# A nanobody against an Arm DNA-binding domain protein

The target was an Arm DNA-binding domain-containing protein from Pseudomonadota, possibly one domain of a longer chain. The site lay along a helical stretch that mixes charged and hydrophobic side chains, with adjoining loops.

Target sequence: MLTDKRAKALKPTDKPVFDSKVTGLLLTPIKAGCKWILRFTSPVTRKRRDAGLGTYPEISIAEVRDKALAMRKLIDNGEDPIYQRHRDREVAAVAAAALTFEKAARQVHEELKPGWKNEKHAAQ

Starting nanobody (VHH): EVQLVESGGGLVQAGESLRLSCAASGSISGIYVMGWYRQPPGKQREGVAAITSFGTTVYAESVKGRFAISKANAKNTVYLQMNSLRPEDTAVYYCKVDQSRGSYWGQGTQVTVSS

Predicted structure:
């Protein structure tokens, strides 16, 4: 089981530790601590991908589980969370406009729709 | 269907704090934006704060620095911490979820700030 005791004991030569509560969530040692990764199969590209979620202990076990769960929900609904994270700034800008005007609420719905375009990810 | 239940409203004195909660139940699919809107007495409903699926927050200018929106994804719950409350913050506060298929609203919770 992933715990603070186990996370603090990880050494640079150790293998990654998988979380038992969130599928695909792992902690892997790096030079200056440990890195959080969500490993998943993209429902869009059908490829295995790793999404970085920060470092331990800057991001606690509880915080990263909450972040990873949100990404798992996207995956379960056919979305690639890496692609959607890249669009997050645009979604936030539309959400900010919607706080002021009803017309902007329609724009939020359009921005939330799944992408139909054949866009490539930055890393192939 | 998504159902939203707000809680945490009430009567407080100016300068005090309240924390609103909005628990979502049912199917939340895809990416979303959750937020808080308020309707002051005799006025149109106005946006207060919103948070994206990835935790990016936005605020109306009138509440920046006083209000903080946050969420717990495991509980499907969004929170609004309201500090340094003023009488003009008196309103019915509504939770809203925006998704690609549409929007869902809560029933509202009354916040009353007296001088």
């Amino acid at each position: 089981m992933l715990t603070d005791k186990r996370a603090k004991a990880l050494k640079p030569t150790d293998k990654p530790v998988f979380d038992s509560k969130v599928t695909g969530l792992l902690l892997t040692p790096i030079k200056a601590g440990c890195k959080w990764i969500l490993r998943f199969t993209s429902p869009v590209t059908r490829k295995r991908r790793d999404a970085g979620l920060g470092t331990y202990p800057e991001i606690s076990i509880a915080e990263v589980r909450d972040k990873a769960l949100a990404m798992r929900k996207l995956i379960d609904n056919g979305e690639d969370p890496i692609y959607q994270r890249h669009r997050d700034r645009e979604v936030a800008a539309v959400a900010a406009a919607a706080l002021t005007f009803e017309k902007a609420a329609r724009q939020v719905h359009e921005e939330l729709k799944p992408g139909w375009k054949n866009e490539k990810h930055a890393a192939q | 269907e998504v159902q939203l239940v707000e809680s945490g409203g009430g009567l407080v004195q100016a300068g005090e704090s309240l924390r609103l909660s909005c628990a979502a139940s049912g199917s939340i699919s895809g990416i979303y934006v959750m937020g808080w809107y308020r309707q002051p007495p005799g006025k149109q409903r106005e946006g207060v704060a919103a948070i994206t699926s990835f935790g990016t927050t936005v605020y109306a200018e009138s509440v920046k620095g006083r209000f903080a929106i946050s969420k717990a994804n495991a509980k499907n719950t969004v929170y609004l911490q309201m500090n340094s409350l003023r009488p003009e913050d008196t309103a019915v506060y509504y939770c809203k979820v925006d998704q690609s298929r549409g929007s869902y609203w809560g029933q509202g919770t009354q916040v009353t700030v007296s001088s």

Numbering is sequential along each chain, not by an antibody scheme. Every structure and every effect on binding was computed, not measured, with outcomes judged by how a prediction model scored the interface. Each candidate carried two edits to the template, the best design up to that point.

## The helix face and the loops around it

The first candidate changed phenylalanine 54 to arginine and aspartate 98 to phenylalanine. In CDR2, Phe54 had lain against target Met71, Leu74, Pro81, Gln84, Arg85 and Asp88; in CDR3, Asp98 had touched target Val108 and hydrogen-bonded to His109. The modelled interface deteriorated sharply. No reliable pose emerged, though a charge plausibly suited the partly hydrophobic Phe54 site poorly.

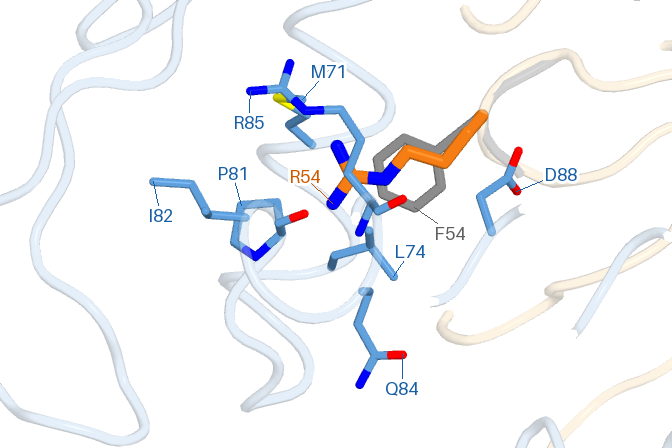
Phenylalanine 54 to arginine, overlaid on the template's pose near target Met71, Leu74 and Asp88, with the old side chain gray, the new orange and target residues blue. The close-ups each come from a single predicted structure, whose polar contacts are dashed; the discussion ignores those that don't recur across predictions.

Next came tyrosine 32 to isoleucine and aspartate 98 to alanine. Tyr32, in CDR1, had only grazed target Leu112, while Asp98 held its bond to His109. The candidate was inferior by the score. In a shifted pose, Ile32 met target Val91 and Ala98 met Trp116, but binder Ile31 left Leu74 and Gln84. The new nonpolar contacts apparently did not repay the losses.

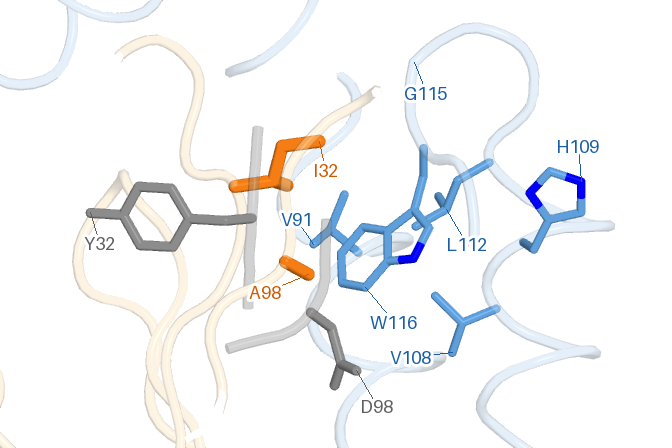
Aspartate 98 to alanine and tyrosine 32 to isoleucine, with target Val91, His109 and Trp116.

Isoleucine 28 to histidine was paired with glycine 102 to proline. Ile28 had no lasting target contact, and Gly102 merely brushed His109. The result was far inferior by the score. The nanobody could not be placed with confidence; the old contacts do not explain this, although proline may have strained CDR3.

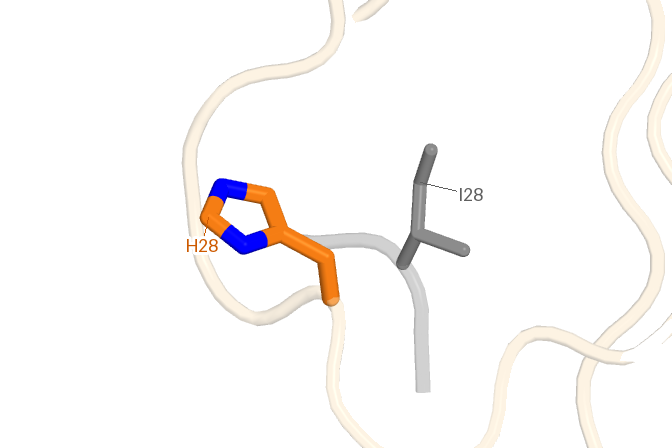
Isoleucine 28 to histidine, with no target residue near enough to draw.

Another candidate took isoleucine 28 to leucine, again off the interface, and threonine 56 to arginine. Thr56 had hydrogen-bonded to target Asp88 and rested on Ala92. The modelled interface deteriorated. Leu28 stayed out of contact, while Arg56 lost the bond and lay against target Arg89, suggesting charge repulsion. Binder Val33 and Tyr37 also lost their hold on Ala95 and Leu99.

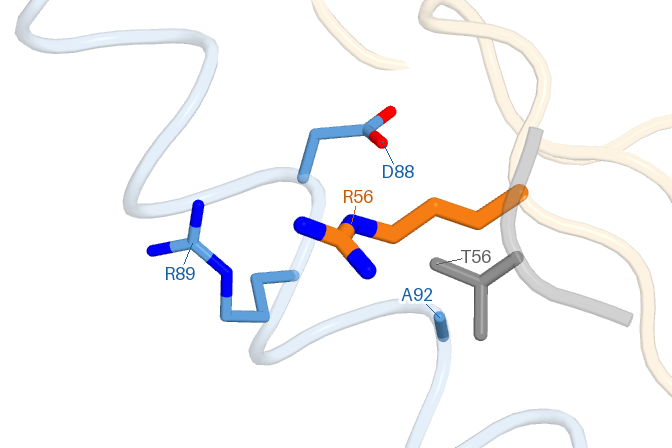
Threonine 56 to arginine, with target Asp88, Arg89 and Ala92.

## The Asn77–Glu79 edge and the CDR2 core

Glycine 30 to alanine came with serine 100 to arginine. Gly30 had skimmed target Leu74 and Asn77, and Ser100 had leaned on Leu112 and Lys113. This pair was superior by the score and became the template. The pose shifted: Ala30 settled on Leu74 and Asn77, while Arg100 formed a salt bridge with Glu79 and hydrogen-bonded to the Asn77 backbone. Binder Tyr32 gained bonds to Asn77 and Glu79. This polar network probably helped, though neither edit was tested alone.

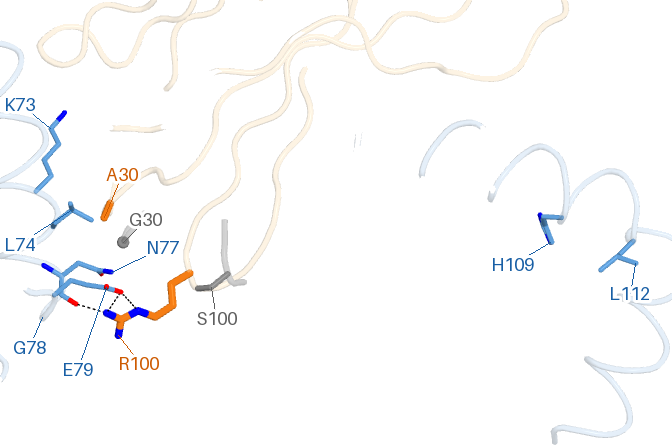
Serine 100 to arginine and glycine 30 to alanine, with target Leu74, Asn77 and Glu79.

The following edits were valine 58 to tryptophan and arginine 100 to methionine. Val58 had covered target Ala92, Ala95 and Ala96, and Arg100 held Asn77 and Glu79. The modelled interface deteriorated greatly, leaving no trustworthy pose. Tryptophan may have been too large against that alanine surface, and methionine could not supply arginine's charge.

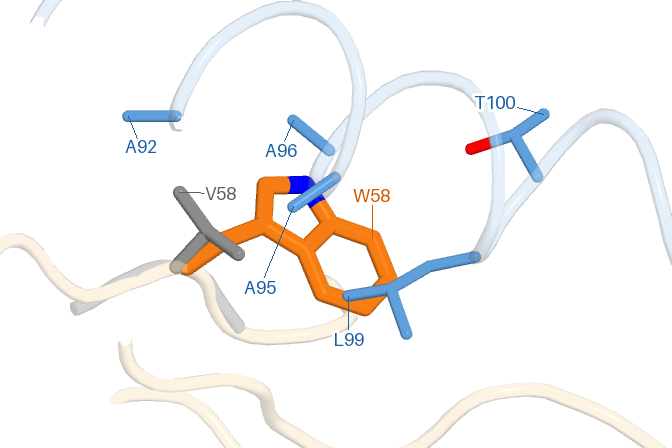
Valine 58 to tryptophan, overlaid on the template's pose beside target Ala92, Ala95 and Ala96.

Threonine 52 to aspartate and threonine 56 to isoleucine altered two residues that both hydrogen-bonded to target Asp88 and touched Ala92. The candidate proved far inferior by the score. Its placement was uncertain, but the chemistry suggests why: one hydroxyl became a like charge beside Asp88, and the other gave way to hydrocarbon.

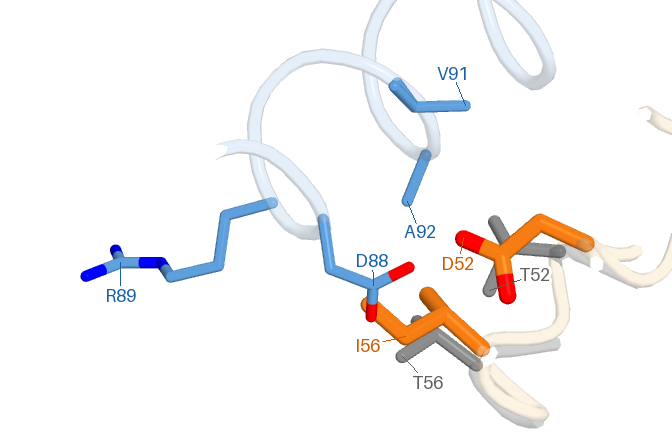
Threonine 52 to aspartate and threonine 56 to isoleucine, overlaid on the template's pose near target Asp88 and Ala92.

Phenylalanine 54 to isoleucine and arginine 100 to asparagine were then combined. The ring had sat among target Met71, Leu74, Gln84, Arg85 and Asp88, and the arginine at Asn77 and Glu79. The modelled interface deteriorated severely. With no dependable pose, I could only infer that shorter side chains served one or both sites poorly.

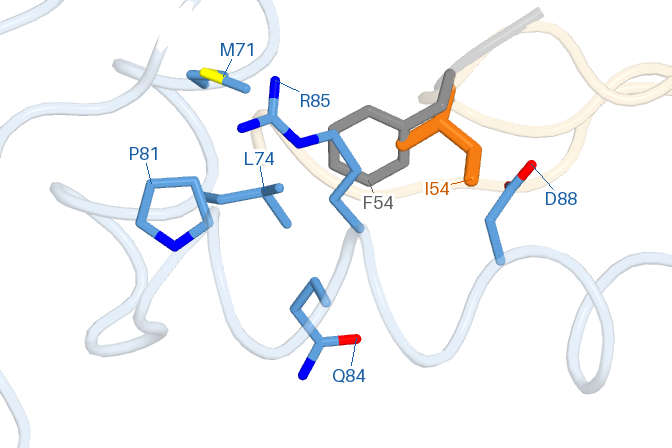
Phenylalanine 54 to isoleucine, overlaid on the template's pose among target Met71, Leu74 and Arg85.

The same positions, with the same partners, next went from phenylalanine 54 to tyrosine and arginine 100 to serine. By the score, this was far inferior. Tyr54 kept the ring's contacts and added a hydrogen bond to the target's Pro81 backbone, whereas Ser100 scarcely reached Asn77. Losing arginine looked the likelier cause, although the added hydroxyl could not be cleared.

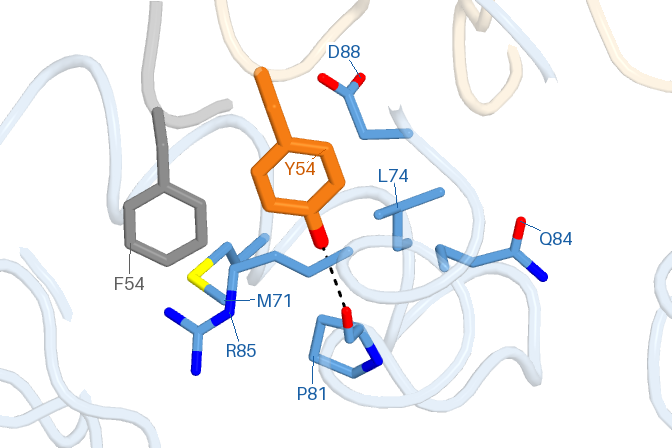
Phenylalanine 54 to tyrosine, with target Met71, Leu74, Pro81 and Asp88.

## The rim at Leu99

Tyrosine 59 to tryptophan was tried with glycine 102 to serine. Tyr59 had grazed target Leu99, and Gly102 by now had no stable partner. The modelled interface improved, and both edits entered the template. Neither new side chain gained a contact, but the pose shifted and binder Val58 reached Leu99. Any benefit was probably indirect.

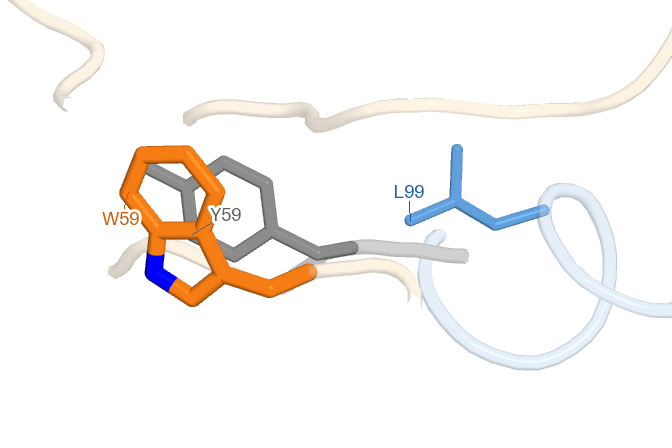
Tyrosine 59 to tryptophan, beside target Leu99.

## CDR1 and CDR2 around Leu74

Tyrosine 32 to glycine accompanied threonine 56 to serine. Tyr32 had touched target Leu74 and bonded to Asn77 and Glu79; Thr56 still engaged Asp88 and Ala92. The candidate was far inferior by the score. The pose moved, Gly32 held nothing, and Ser56 kept the Asp88 bond but left Ala92. Stripping the ring's contacts plausibly cost more than removing one methyl group.

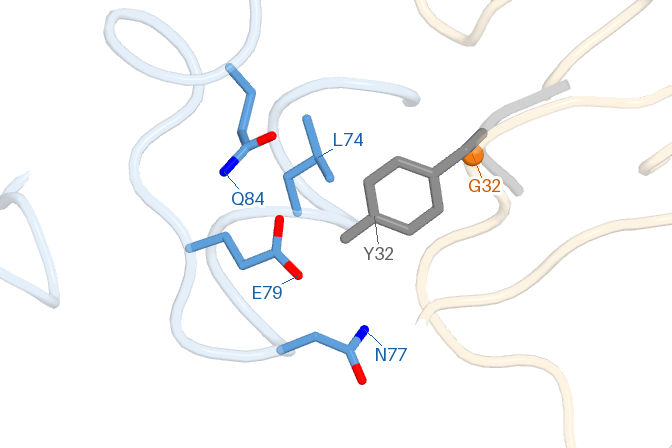
Tyrosine 32 to glycine, with target Leu74, Asn77 and Glu79.

Then came tyrosine 32 to histidine, at that same Leu74, Asn77 and Glu79 patch, and serine 53 to threonine, where serine had only brushed target Ala70. The pair was superior by the score and was carried forward. In an adjusted pose, His32 kept the Glu79 hydrogen bond, Thr53 packed against Leu74, and binder Ala30 reached Lys73. Arg100 still touched Glu79 but lost its salt bridge. Closer nonpolar packing may have outweighed the lost polar contacts.

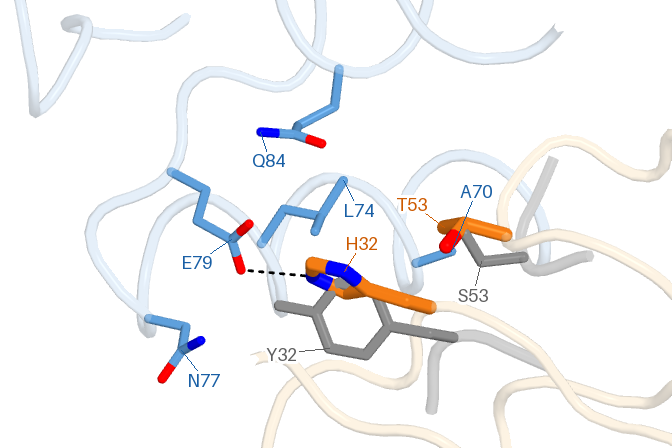
Tyrosine 32 to histidine and serine 53 to threonine, with target Ala70, Leu74 and Glu79.

Alanine 30 to serine was joined by threonine 53 to serine. Ala30 had contacted target Lys73, Leu74 and Asn77, and Thr53 had contacted Leu74. The modelled interface deteriorated. Ser30 gained a bond to Glu79 but left Lys73, and Ser53 merely skimmed Ala70. An extra hydrogen bond seemed a poor trade for that packing.

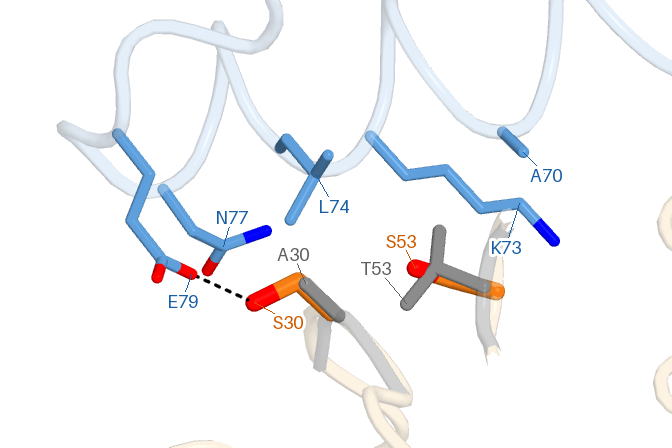
Alanine 30 to serine and threonine 53 to serine, with target Lys73, Leu74 and Glu79.

Serine 29 to proline and threonine 53 to alanine replaced a glancing contact with target Asn77 and a firmer one with Leu74. This candidate was far inferior by the score, and no convincing pose was found. Proline may have distorted CDR1, or alanine may have fallen short of Leu74.

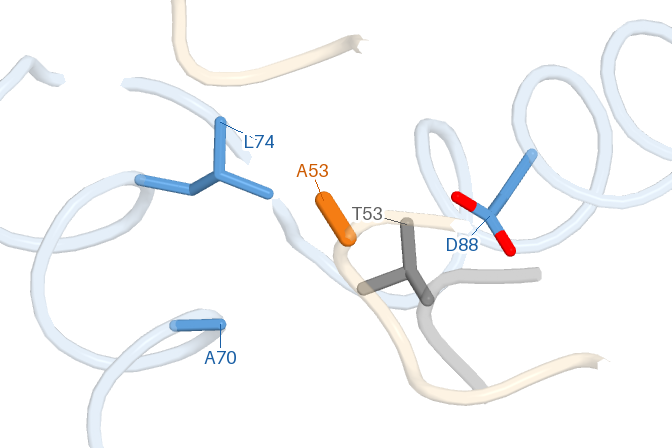
Threonine 53 to alanine, with target Ala70, Leu74 and Asp88.

Alanine 30 to tyrosine went with threonine 52 to tryptophan. Ala30 had fitted against target Lys73, Leu74 and Asn77; Thr52 had bonded to Asp88 and touched Val91 and Ala92. The modelled interface deteriorated heavily. Tyr30 retained only Leu74, and Trp52 packed without the Asp88 bond. The rings seemingly displaced the nanobody: although Arg100 regained its salt bridge, His32 lost its Glu79 bond, and framework Tyr37 and Gly47 released target Leu99.

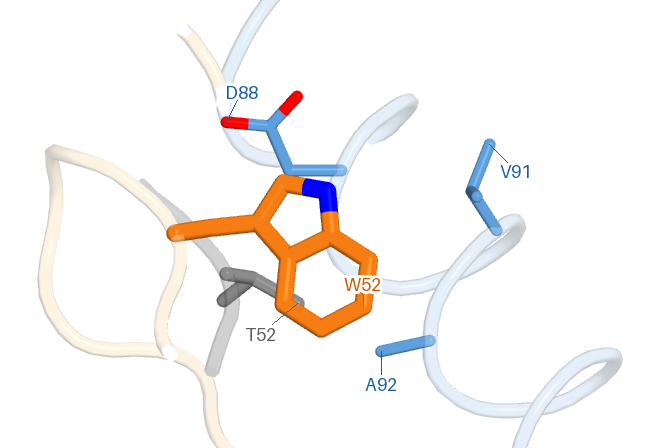
Threonine 52 to tryptophan, with target Asp88, Val91 and Ala92.

Alanine 30 to asparagine, at that same contact, was combined with serine 102 to tyrosine, where serine had lightly touched target Lys120 and His121. The outcome was far inferior by the score. Tyr102 found no steady partner. Asn30 bonded to Asn77 and Glu79 but left Lys73 and Leu74, while binder His32 and Arg100 lost their Glu79 contacts. Asparagine perhaps competed with its own neighbours.

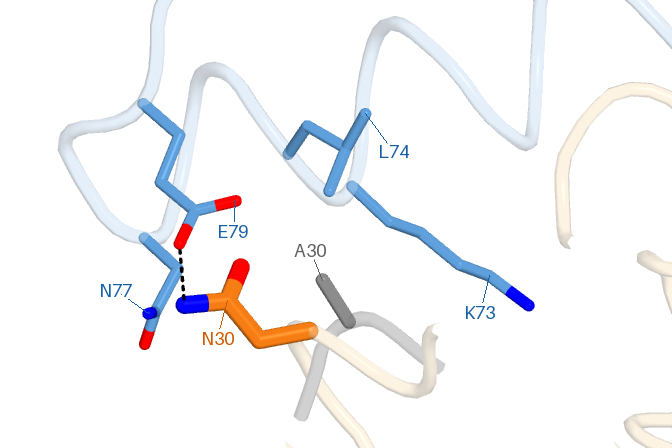
Alanine 30 to asparagine, with target Lys73, Leu74, Asn77 and Glu79.

## The whole interface

The best design was the template carrying Ala30, His32, Thr53, Trp59, Arg100 and Ser102. It was far superior to the start by the score, with a confidently predicted interface.

Final sequence: EVQLVESGGGLVQAGESLRLSCAASGSISAIHVMGWYRQPPGKQREGVAAITTFGTTVWAESVKGRFAISKANAKNTVYLQMNSLRPEDTAVYYCKVDQRRSSYWGQGTQVTVSS

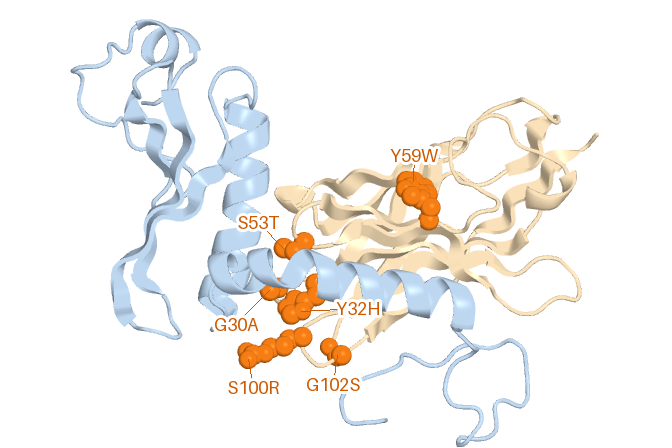
The final complex, with the target pale blue, the binder pale orange and side chains that differ from the start as orange spheres.

Since edits came in pairs, each preference remained an inference. The predictions favored a CDR2 core with Phe54 against the target's Met71–Leu74 patch, threonine hydroxyls at 52 and 56 for Asp88, and Thr53 on Leu74. Compact Val58 covered the target's alanines and Leu99. The unedited framework contributed too, with Tyr37 and Gly47 at target Leu99 and Asn73, Ala74 and Asn76 bonding to Asp66 or Lys73.

At the target's Asn77–Glu79 edge, the predictions favored a small nonpolar residue at binder position 30, a hydrogen-bonding ring at 32 and arginine at 100, even without its salt bridge. They argued against like charges beside target Asp88 or Arg89, bulky rings at binder positions 30, 52 and 58, prolines at 29 and 102, and new hydrogen bonds bought at the expense of packing.